# Tuning a minibinder against the CUB domain of LRP12

The binder covered a mostly β-strand surface on the CUB domain of low-density lipoprotein receptor-related protein 12 from Pongo abelii. Hydrophobic side chains there were mixed with small polar ones, with loops along one edge. Every structure and outcome below is a model's prediction, plausible but untested.

Target sequence: CGETPEQIRAPSGIITSPGWPSEYPAKINCSWFIRANPGEIITISFQDFDIQGSRRCNLDWLTIETYKNIESYRACGSTIPPPYISSQDHIWIRFHSDDNISRKGFRLAYFSG

Starting binder, 63 residues: GSSSSELRARARRIKREALRAAKKVAKQRPSGMSDKEFEEKVKRNAKKLAEIIYAAEEEEESQ

The two are predicted to dock like this:
Amino acid sequence: CGETPEQIRAPSGIITSPGWPSEYPAKINCSWFIRANPGEIITISFQDFDIQGSRRCNLDWLTIETYKNIESYRACGSTIPPPYISSQDHIWIRFHSDDNISRKGFRLAYFSG
Amino acid sequence: GSSSSELRARARRIKREALRAAKKVAKQRPSGMSDKEFEEKVKRNAKKLAEIIYAAEEEEESQ
């Protein structure tokens, strides 16, 4: 985690919040950038999801962006989200925690094809 | 074996949910891709995802 997104070119993999399956640290920002081959789409499935809930997911959150800085998905809480399908051959995944309550976080798998 | 049956069941569930999600974003799909092409890619990707998830969970159980 840090200010620079982790660059991912692998066609598949597992991404977790830091410390998973233990609670994630407070006050972190993590970013992952997944680049597939041209014409491919990225499919994501969540196996675990427990992020501090709030009305607008403005305390802790996971976001996915298809265009830089334009989120197409935002989530928090303890319900495992349905699969996410990208509309482009790249995405940014971002995770943020505030200075309070931490939870188990998330685990997702992705495949680019 | 029971692990092969569990993998197939998981793949079917992931495919159904992924296709449902794909229909919601179909207008935003990559240019030049038909609805049929998009759905076939989603099905293939979902099957691969089920395999990846199963393998990772087995590895965790052995640790």

The binder's second helix lay across the target's Thr43, Ala109 and Phe111. Its first helix met the target's Pro83, and the connecting loop reached the target's Ile41. Each mutant was built on the best design so far, called the parent. Replacements always refer to the binder, and they came in groups, so individual effects could only be inferred.

## The central strands and their borders

The Val42Thr + Ile53Leu mutant showed greatly reduced predicted binding. Val42, on the second helix, had rested against the target's Ile85, which threonine only grazed, perhaps because a hydroxyl suited that greasy neighbour poorly. Further along, Leu53 kept isoleucine's contacts with the target's Gln47 and Ala109, but the binder's Ala18 and Ile52 lost the target's Pro83 and Ser12, respectively. The starting design remained the parent.

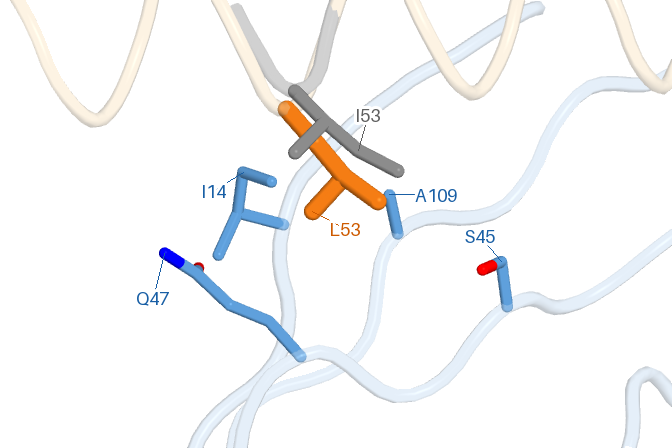
Ile53Leu beside the target's Ile14, Ser45, Gln47 and Ala109, with the old side chain gray, the new one orange and target residues blue. Here and below, any dashes link polar atoms that lie close in one sampled model; a bond that most other predictions lack is treated as absent in the text.

With Ala21Ser + Leu49Val, binding rose, per the model, and both were carried forward. On the first helix, Ala21 had only brushed the target, whereas serine hydrogen-bonded to the backbone of the target's Pro83. On the second, Val49 retained the target's Thr43, Ala109, Tyr110 and Phe111 and traded Ile44 for Ser45. The smaller side chain may have let the helices settle closer, since the binder's Ile14 now reached the target's Ser45, and its Ile52 the target's Ile14.

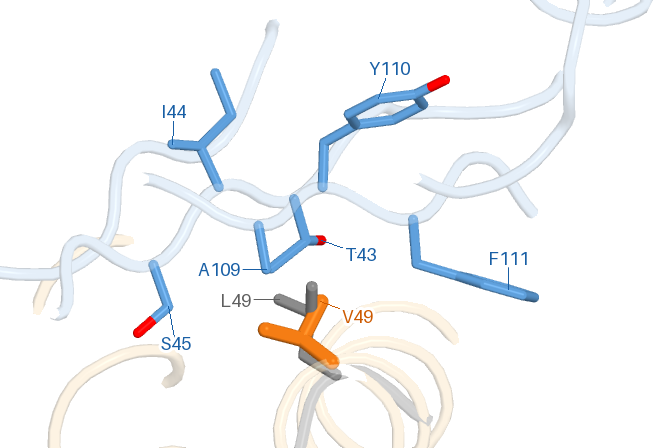
Leu49Val among the target's Thr43, Ile44, Ser45, Ala109, Tyr110 and Phe111.

Introduced into the binder, Gln28Asn + Val49Phe gave a severely compromised predicted affinity. The model could not place this mutant reliably. Gln28, in the loop, had merely skimmed the target's Ser87, so the likelier cause was a rigid ring at position 49, which faced directly into the strands.

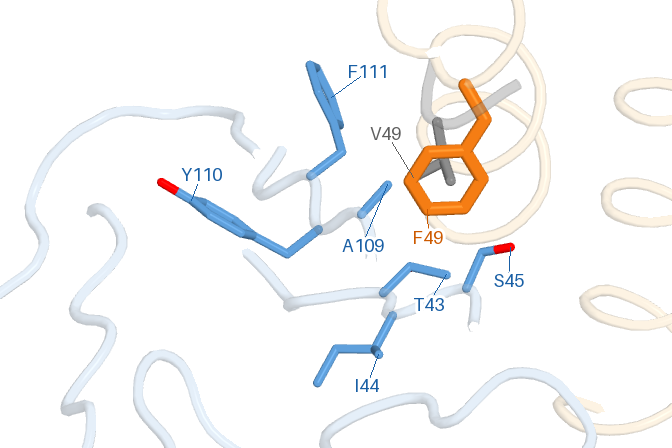
Val49Phe with the target's Thr43, Ile44, Ser45, Ala109, Tyr110 and Phe111.

The Ile14Val + Asn45Phe mutant showed much weaker predicted binding, again without a dependable docked structure. The binder's Asn45, on the second helix, had hydrogen-bonded to the target's Thr43 and Ile41 backbone, which phenylalanine's side chain cannot do. Valine also shortened the first helix's reach toward the target's Ser45.

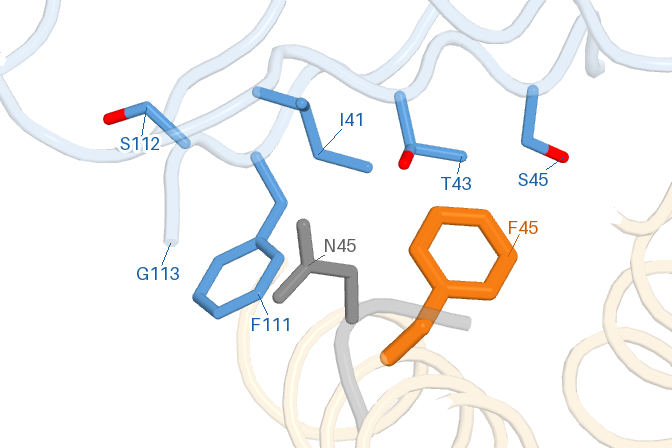
Asn45Phe near the target's Ile41, Thr43, Ser45, Phe111, Ser112 and Gly113.

## The two ends of the footprint

After Pro30Gly + Glu60Ala, binding dropped, per the model. The loop's Pro30 had leaned on the target's Ile41, and Glu60, late in the second helix, had formed a salt bridge with the target's Arg107. Neither replacement held a contact, and a new one between the binder's Val25 and the target's Ser87 apparently did not compensate.

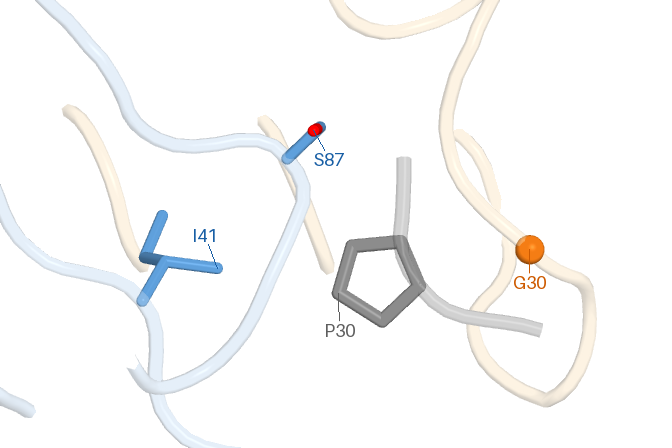
Pro30Gly beside the target's Ile41 and Ser87.

## Where the helices met the target

Introduced together, Ala22Val + Asn45Thr + Ile53Tyr left predicted affinity badly compromised and the complex uncertain. Threonine is polar, but was probably too short to reproduce the hydrogen bonds of the binder's Asn45. Tyrosine added bulk over the target's Gln47 and Ala109, as did valine on the first helix near the target's Ile85.

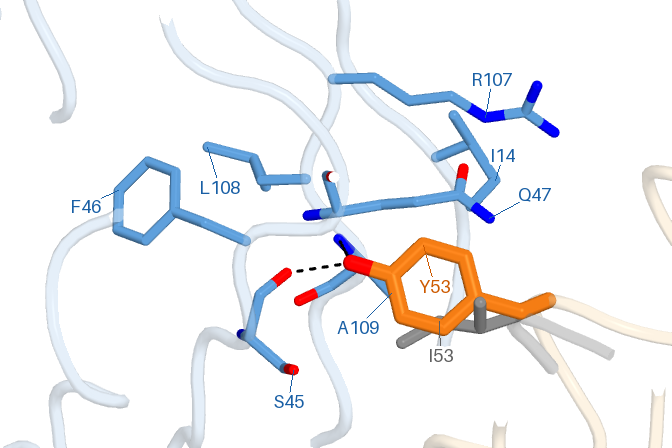
Ile53Tyr with the target's Ile14, Ser45, Phe46, Gln47, Arg107, Leu108 and Ala109.

The Ala18Trp + Ile52Phe mutant showed sharply reduced predicted binding and had no trustworthy placement. The binder's Ala18 had sat against the target's Pro83, and its Ile52 against the target's Ser12, Ile14 and Phe111. With both sites already in contact, either ring could have propped the surfaces apart.

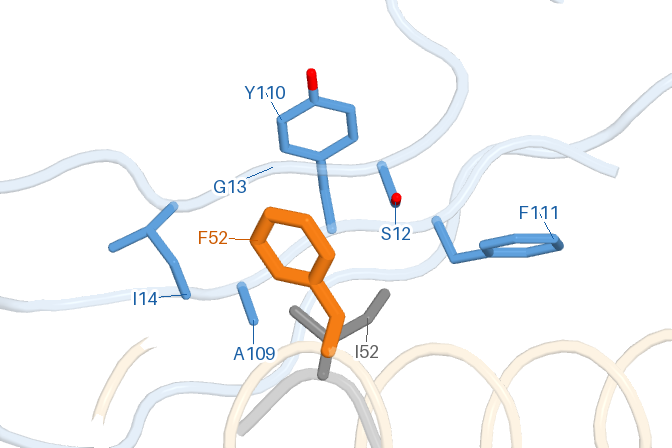
Ile52Phe near the target's Ser12, Gly13, Ile14, Ala109, Tyr110 and Phe111.

With Ile14Trp + Ile53Ala, binding fell steeply, per the model. Tryptophan kept the target's Ser45 and added Pro83, while alanine kept the target's Gln47 but lost Ala109. The binder's Asn45 also lost its hydrogen bond to the target's Ile41 backbone. The extra aromatic contact apparently counted for less than the central fit.

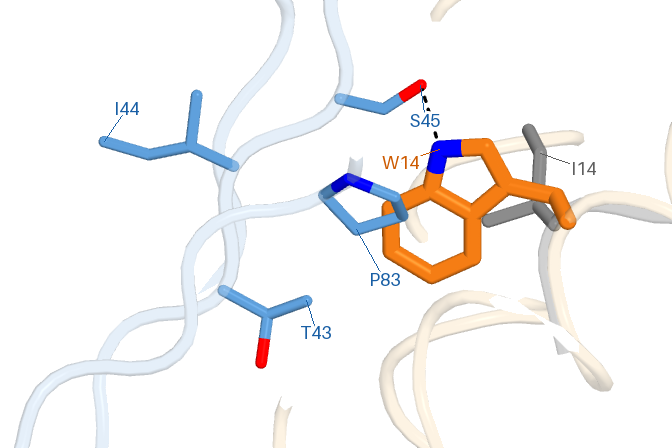
Ile14Trp beside the target's Thr43, Ile44, Ser45 and Pro83.

## Around the end of the target chain

Introduced into the second helix, Lys41Arg + Lys48Arg gave an improved predicted affinity, and this mutant became the parent. Arg41 kept lysine's contact with the target's Ile41 and also reached the terminal Gly113, hydrogen-bonding to its backbone. Arg48 lay against the target's Phe111, as lysine had. Arginine's longer reach and additional donors at position 41 offered the simplest explanation, although Arg48 may have contributed.

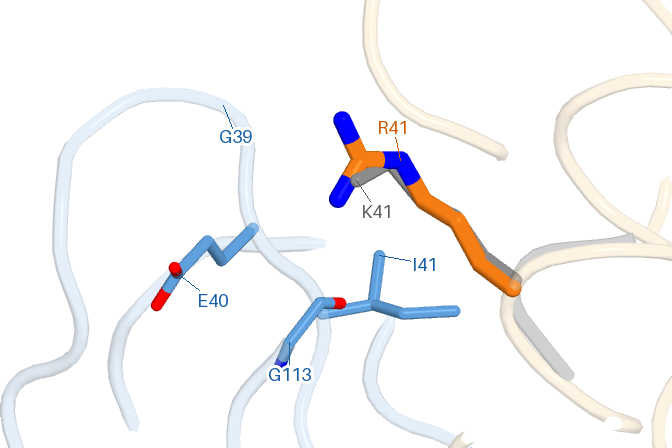
Lys41Arg with the target's Gly39, Glu40, Ile41 and Gly113.

The Asn45Tyr + Ile53Asn + Ala56Tyr mutant showed far lower predicted binding, with no reliable arrangement of the chains. In this parent, the binder's Asn45 bonded to the target's Gly113 backbone as well as Ile41 and Thr43, a network tyrosine was unlikely to fit. Asn53 put a polar group over the target's Ala109, and Tyr56 added a ring near the target's Ile14 and Arg107.

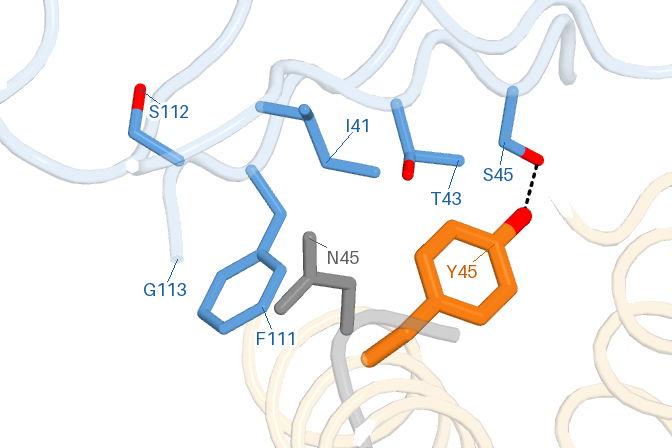
Asn45Tyr among the target's Ile41, Thr43, Ser45, Phe111, Ser112 and Gly113.

## The loop and the Arg107 edge

After Arg29Asn + Pro30Ile + Val42Ile, binding declined, per the model. Asn29 gave up arginine's faint contact with the target's Ser87, while Ile30 kept Ser87 but lost the target's Ile41. Ile42 still met the target's Ile85. Both replacements of Pro30 had now lost that Ile41 contact, suggesting that proline's ring held the loop in a useful shape.

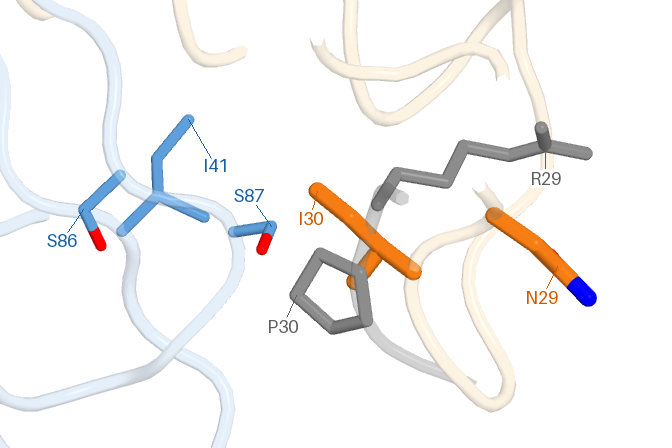
Pro30Ile and Arg29Asn beside the target's Ile41, Ser86 and Ser87.

Introduced into the binder, Glu57Asp + Glu60Gln gave a roughly conserved predicted affinity, and the parent was retained. Glu57 had made no lasting contact, but Asp57 took over the salt bridge to the target's Arg107. Gln60 hydrogen-bonded to that arginine and touched the target's Trp20. The acidic partner could apparently move by a helical turn at little cost.

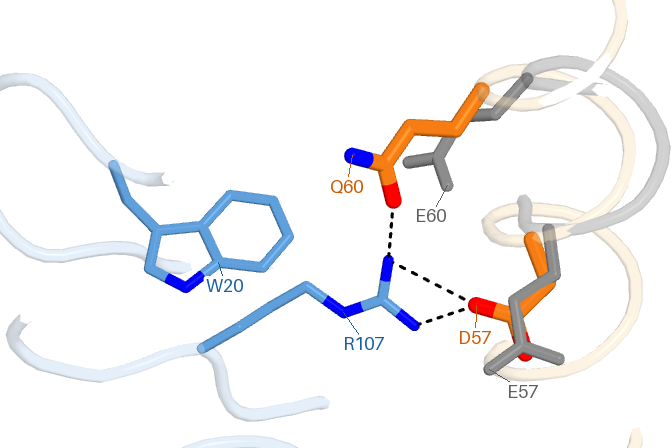
Glu60Gln and Glu57Asp with the target's Trp20 and Arg107.

The Arg41Tyr + Ala56Glu + Glu57Asp mutant showed greatly reduced predicted binding and could not be docked convincingly. Asp57 had just been tolerated, which pointed toward the other replacements. Tyrosine removed the guanidinium that bonded to the target's Gly113, and Glu56 put a charge near the target's hydrophobic Ile14, albeit also near Arg107.

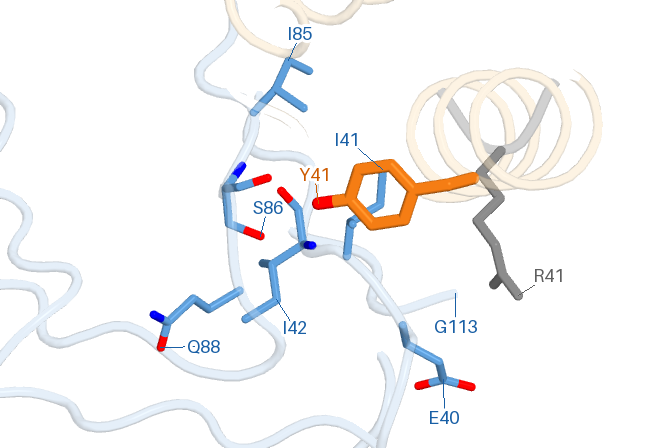
Arg41Tyr, with the mutant overlaid on the parent's pose, near the target's Glu40, Ile41, Ile42, Ile85, Ser86, Gln88 and Gly113.

## The periphery

With Arg10Leu + Ser31Lys + Ala56Gln, binding rose, per the model, and all three passed into the parent. Position 10 in the first helix and position 31 in the loop had no persistent target contact before or after. Gln56, like alanine, only grazed the target's Ile14 and Arg107. The contacts did not explain this gain.

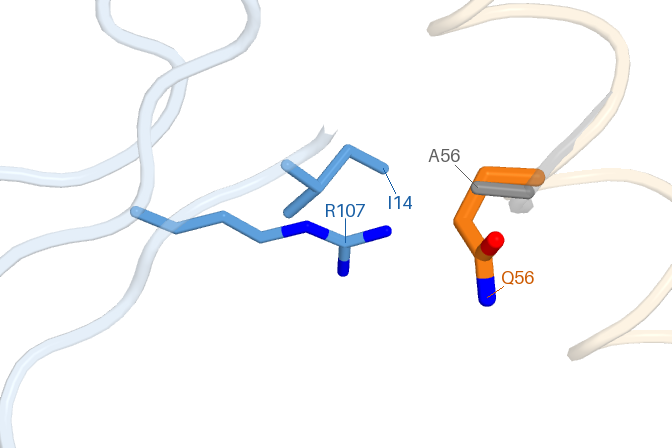
Ala56Gln beside the target's Ile14 and Arg107.

Introduced next, Gln28Lys + Tyr54His left predicted affinity about the same, and neither was kept. Lys28 skimmed the target's Ser87 as glutamine had, and position 54 on the second helix stayed clear of the target. This tolerance supported the suspicion that Phe49, more than Asn28, had caused the earlier loss.

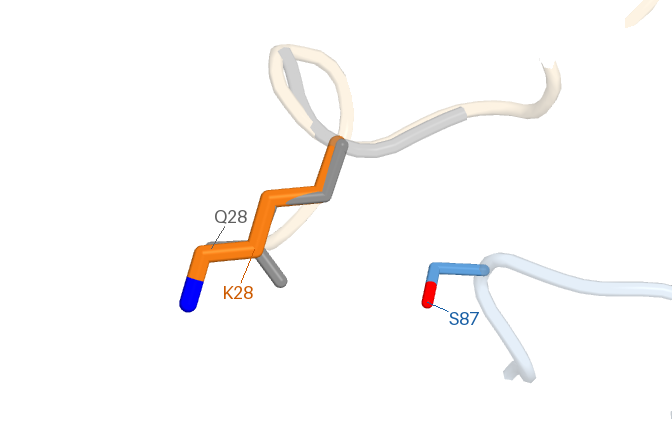
Gln28Lys near the target's Ser87.

## The Phe111 and Ile41 patches

The Ala22Leu + Ile52Trp mutant showed much weaker predicted binding, and its position on the target was unresolved. Tryptophan probably crowded the binder's Ile52 site against the target's Ser12, Ile14 and Phe111, as phenylalanine may have done. However, Ala22 had lain just within reach of the target's Ile85, so leucine could have intruded too.

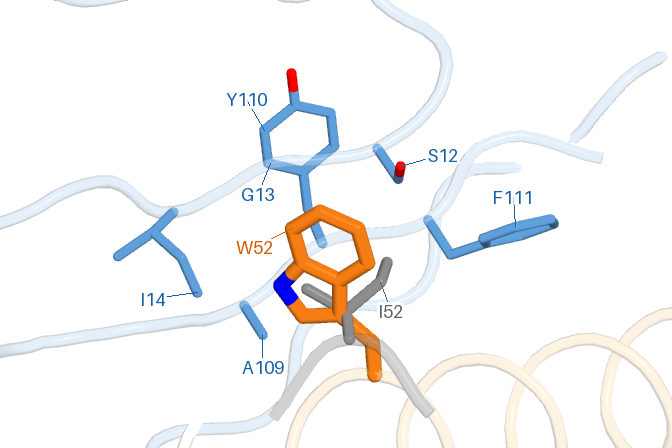
Ile52Trp with the target's Ser12, Gly13, Ile14, Ala109, Tyr110 and Phe111.

After Ile14Phe + Arg41Phe, binding plunged, per the model, and no credible complex emerged. Phenylalanine at binder position 41 could not supply arginine's hydrogen bond to the target's Gly113. At binder position 14, it changed the shape facing the target's Ser45, where smaller and larger side chains had already accompanied losses.

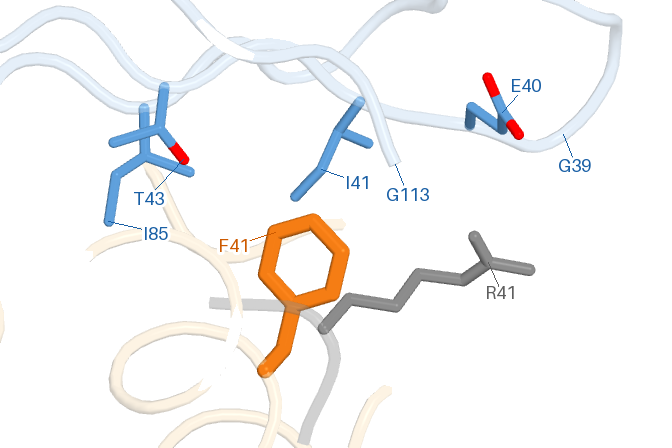
Arg41Phe among the target's Gly39, Glu40, Ile41, Thr43, Ile85 and Gly113.

Introduced into the binder, Phe38Leu + Arg41Tyr gave a heavily compromised predicted affinity. Phe38, early in the second helix, had spanned the target's Ile41 and Ile85, and leucine held neither. Tyr41 still touched the target's Ile41 and Gly113 but hydrogen-bonded to the Gly39 backbone instead. The binder's Asn45 lost its own bond to Gly113, and the first helix lost contacts at the target's Ser45 and Pro83, suggesting a wider shift.

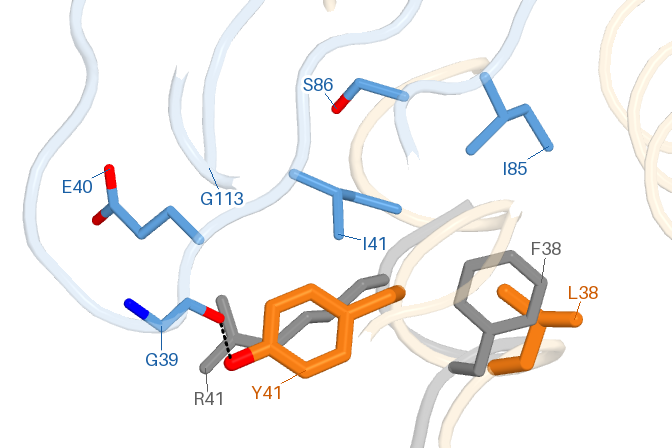
Arg41Tyr and Phe38Leu with the target's Gly39, Glu40, Ile41, Ile85, Ser86 and Gly113.

## Away from the contact surface

The Glu6Arg + Ala26Leu mutant showed essentially unchanged predicted binding, so the parent stood. Neither position 6 in the first helix nor position 26 in the loop engaged the target, before or after, which probably explained why even a charge reversal mattered little.

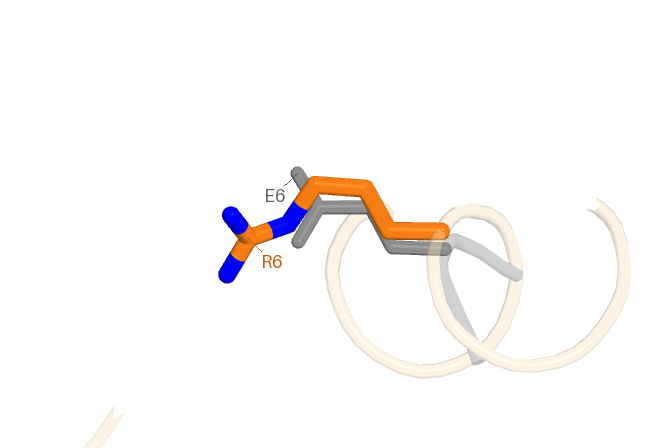
Glu6Arg, with no target residue close enough to be drawn.

## What this surface wanted

The best design carried Arg10Leu + Ala21Ser + Ser31Lys + Lys41Arg + Lys48Arg + Leu49Val + Ala56Gln. Its predicted binding was far better than the starting design's, and its interface was modelled with confidence.

Final binder: GSSSSELRALARRIKREALRSAKKVAKQRPKGMSDKEFEERVKRNAKRVAEIIYAQEEEEESQ

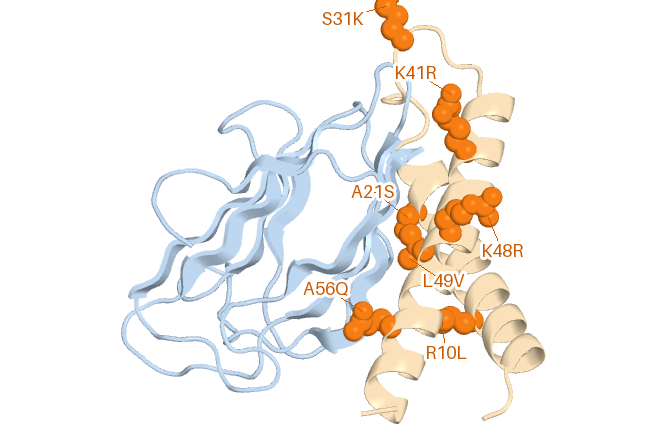
The whole final complex, with the target pale blue, the binder pale orange and side chains that differ from the start as orange spheres.

The predictions favored compact aliphatic side chains over the strands: binder Val49 on the target's Ala109, Tyr110 and Phe111, flanked by binder Ile52 and Ile53, with binder Ile14 against the target's Ser45. The target's Ile41 and Ile85 suited hydrophobic cover from the binder's Pro30, Phe38 and Val42.

They also favored well-placed hydrogen bonds, largely to exposed target backbone. The binder's Asn45 served the target's Ile41, Thr43 and Gly113, its Arg41 served Gly113, and its Ser21 served Pro83. The target's Arg107 suited an acidic partner at binder position 60, or at 57 alongside Gln60.

The main thing to avoid was added aromatic bulk at the interface. Every mutant with a new ring at binder position 14, 18, 41, 45, 49, 52, 53 or 56 had far weaker predicted binding, as did every mutant replacing the binder's Asn45 or Ile53, though none of these replacements was tried alone.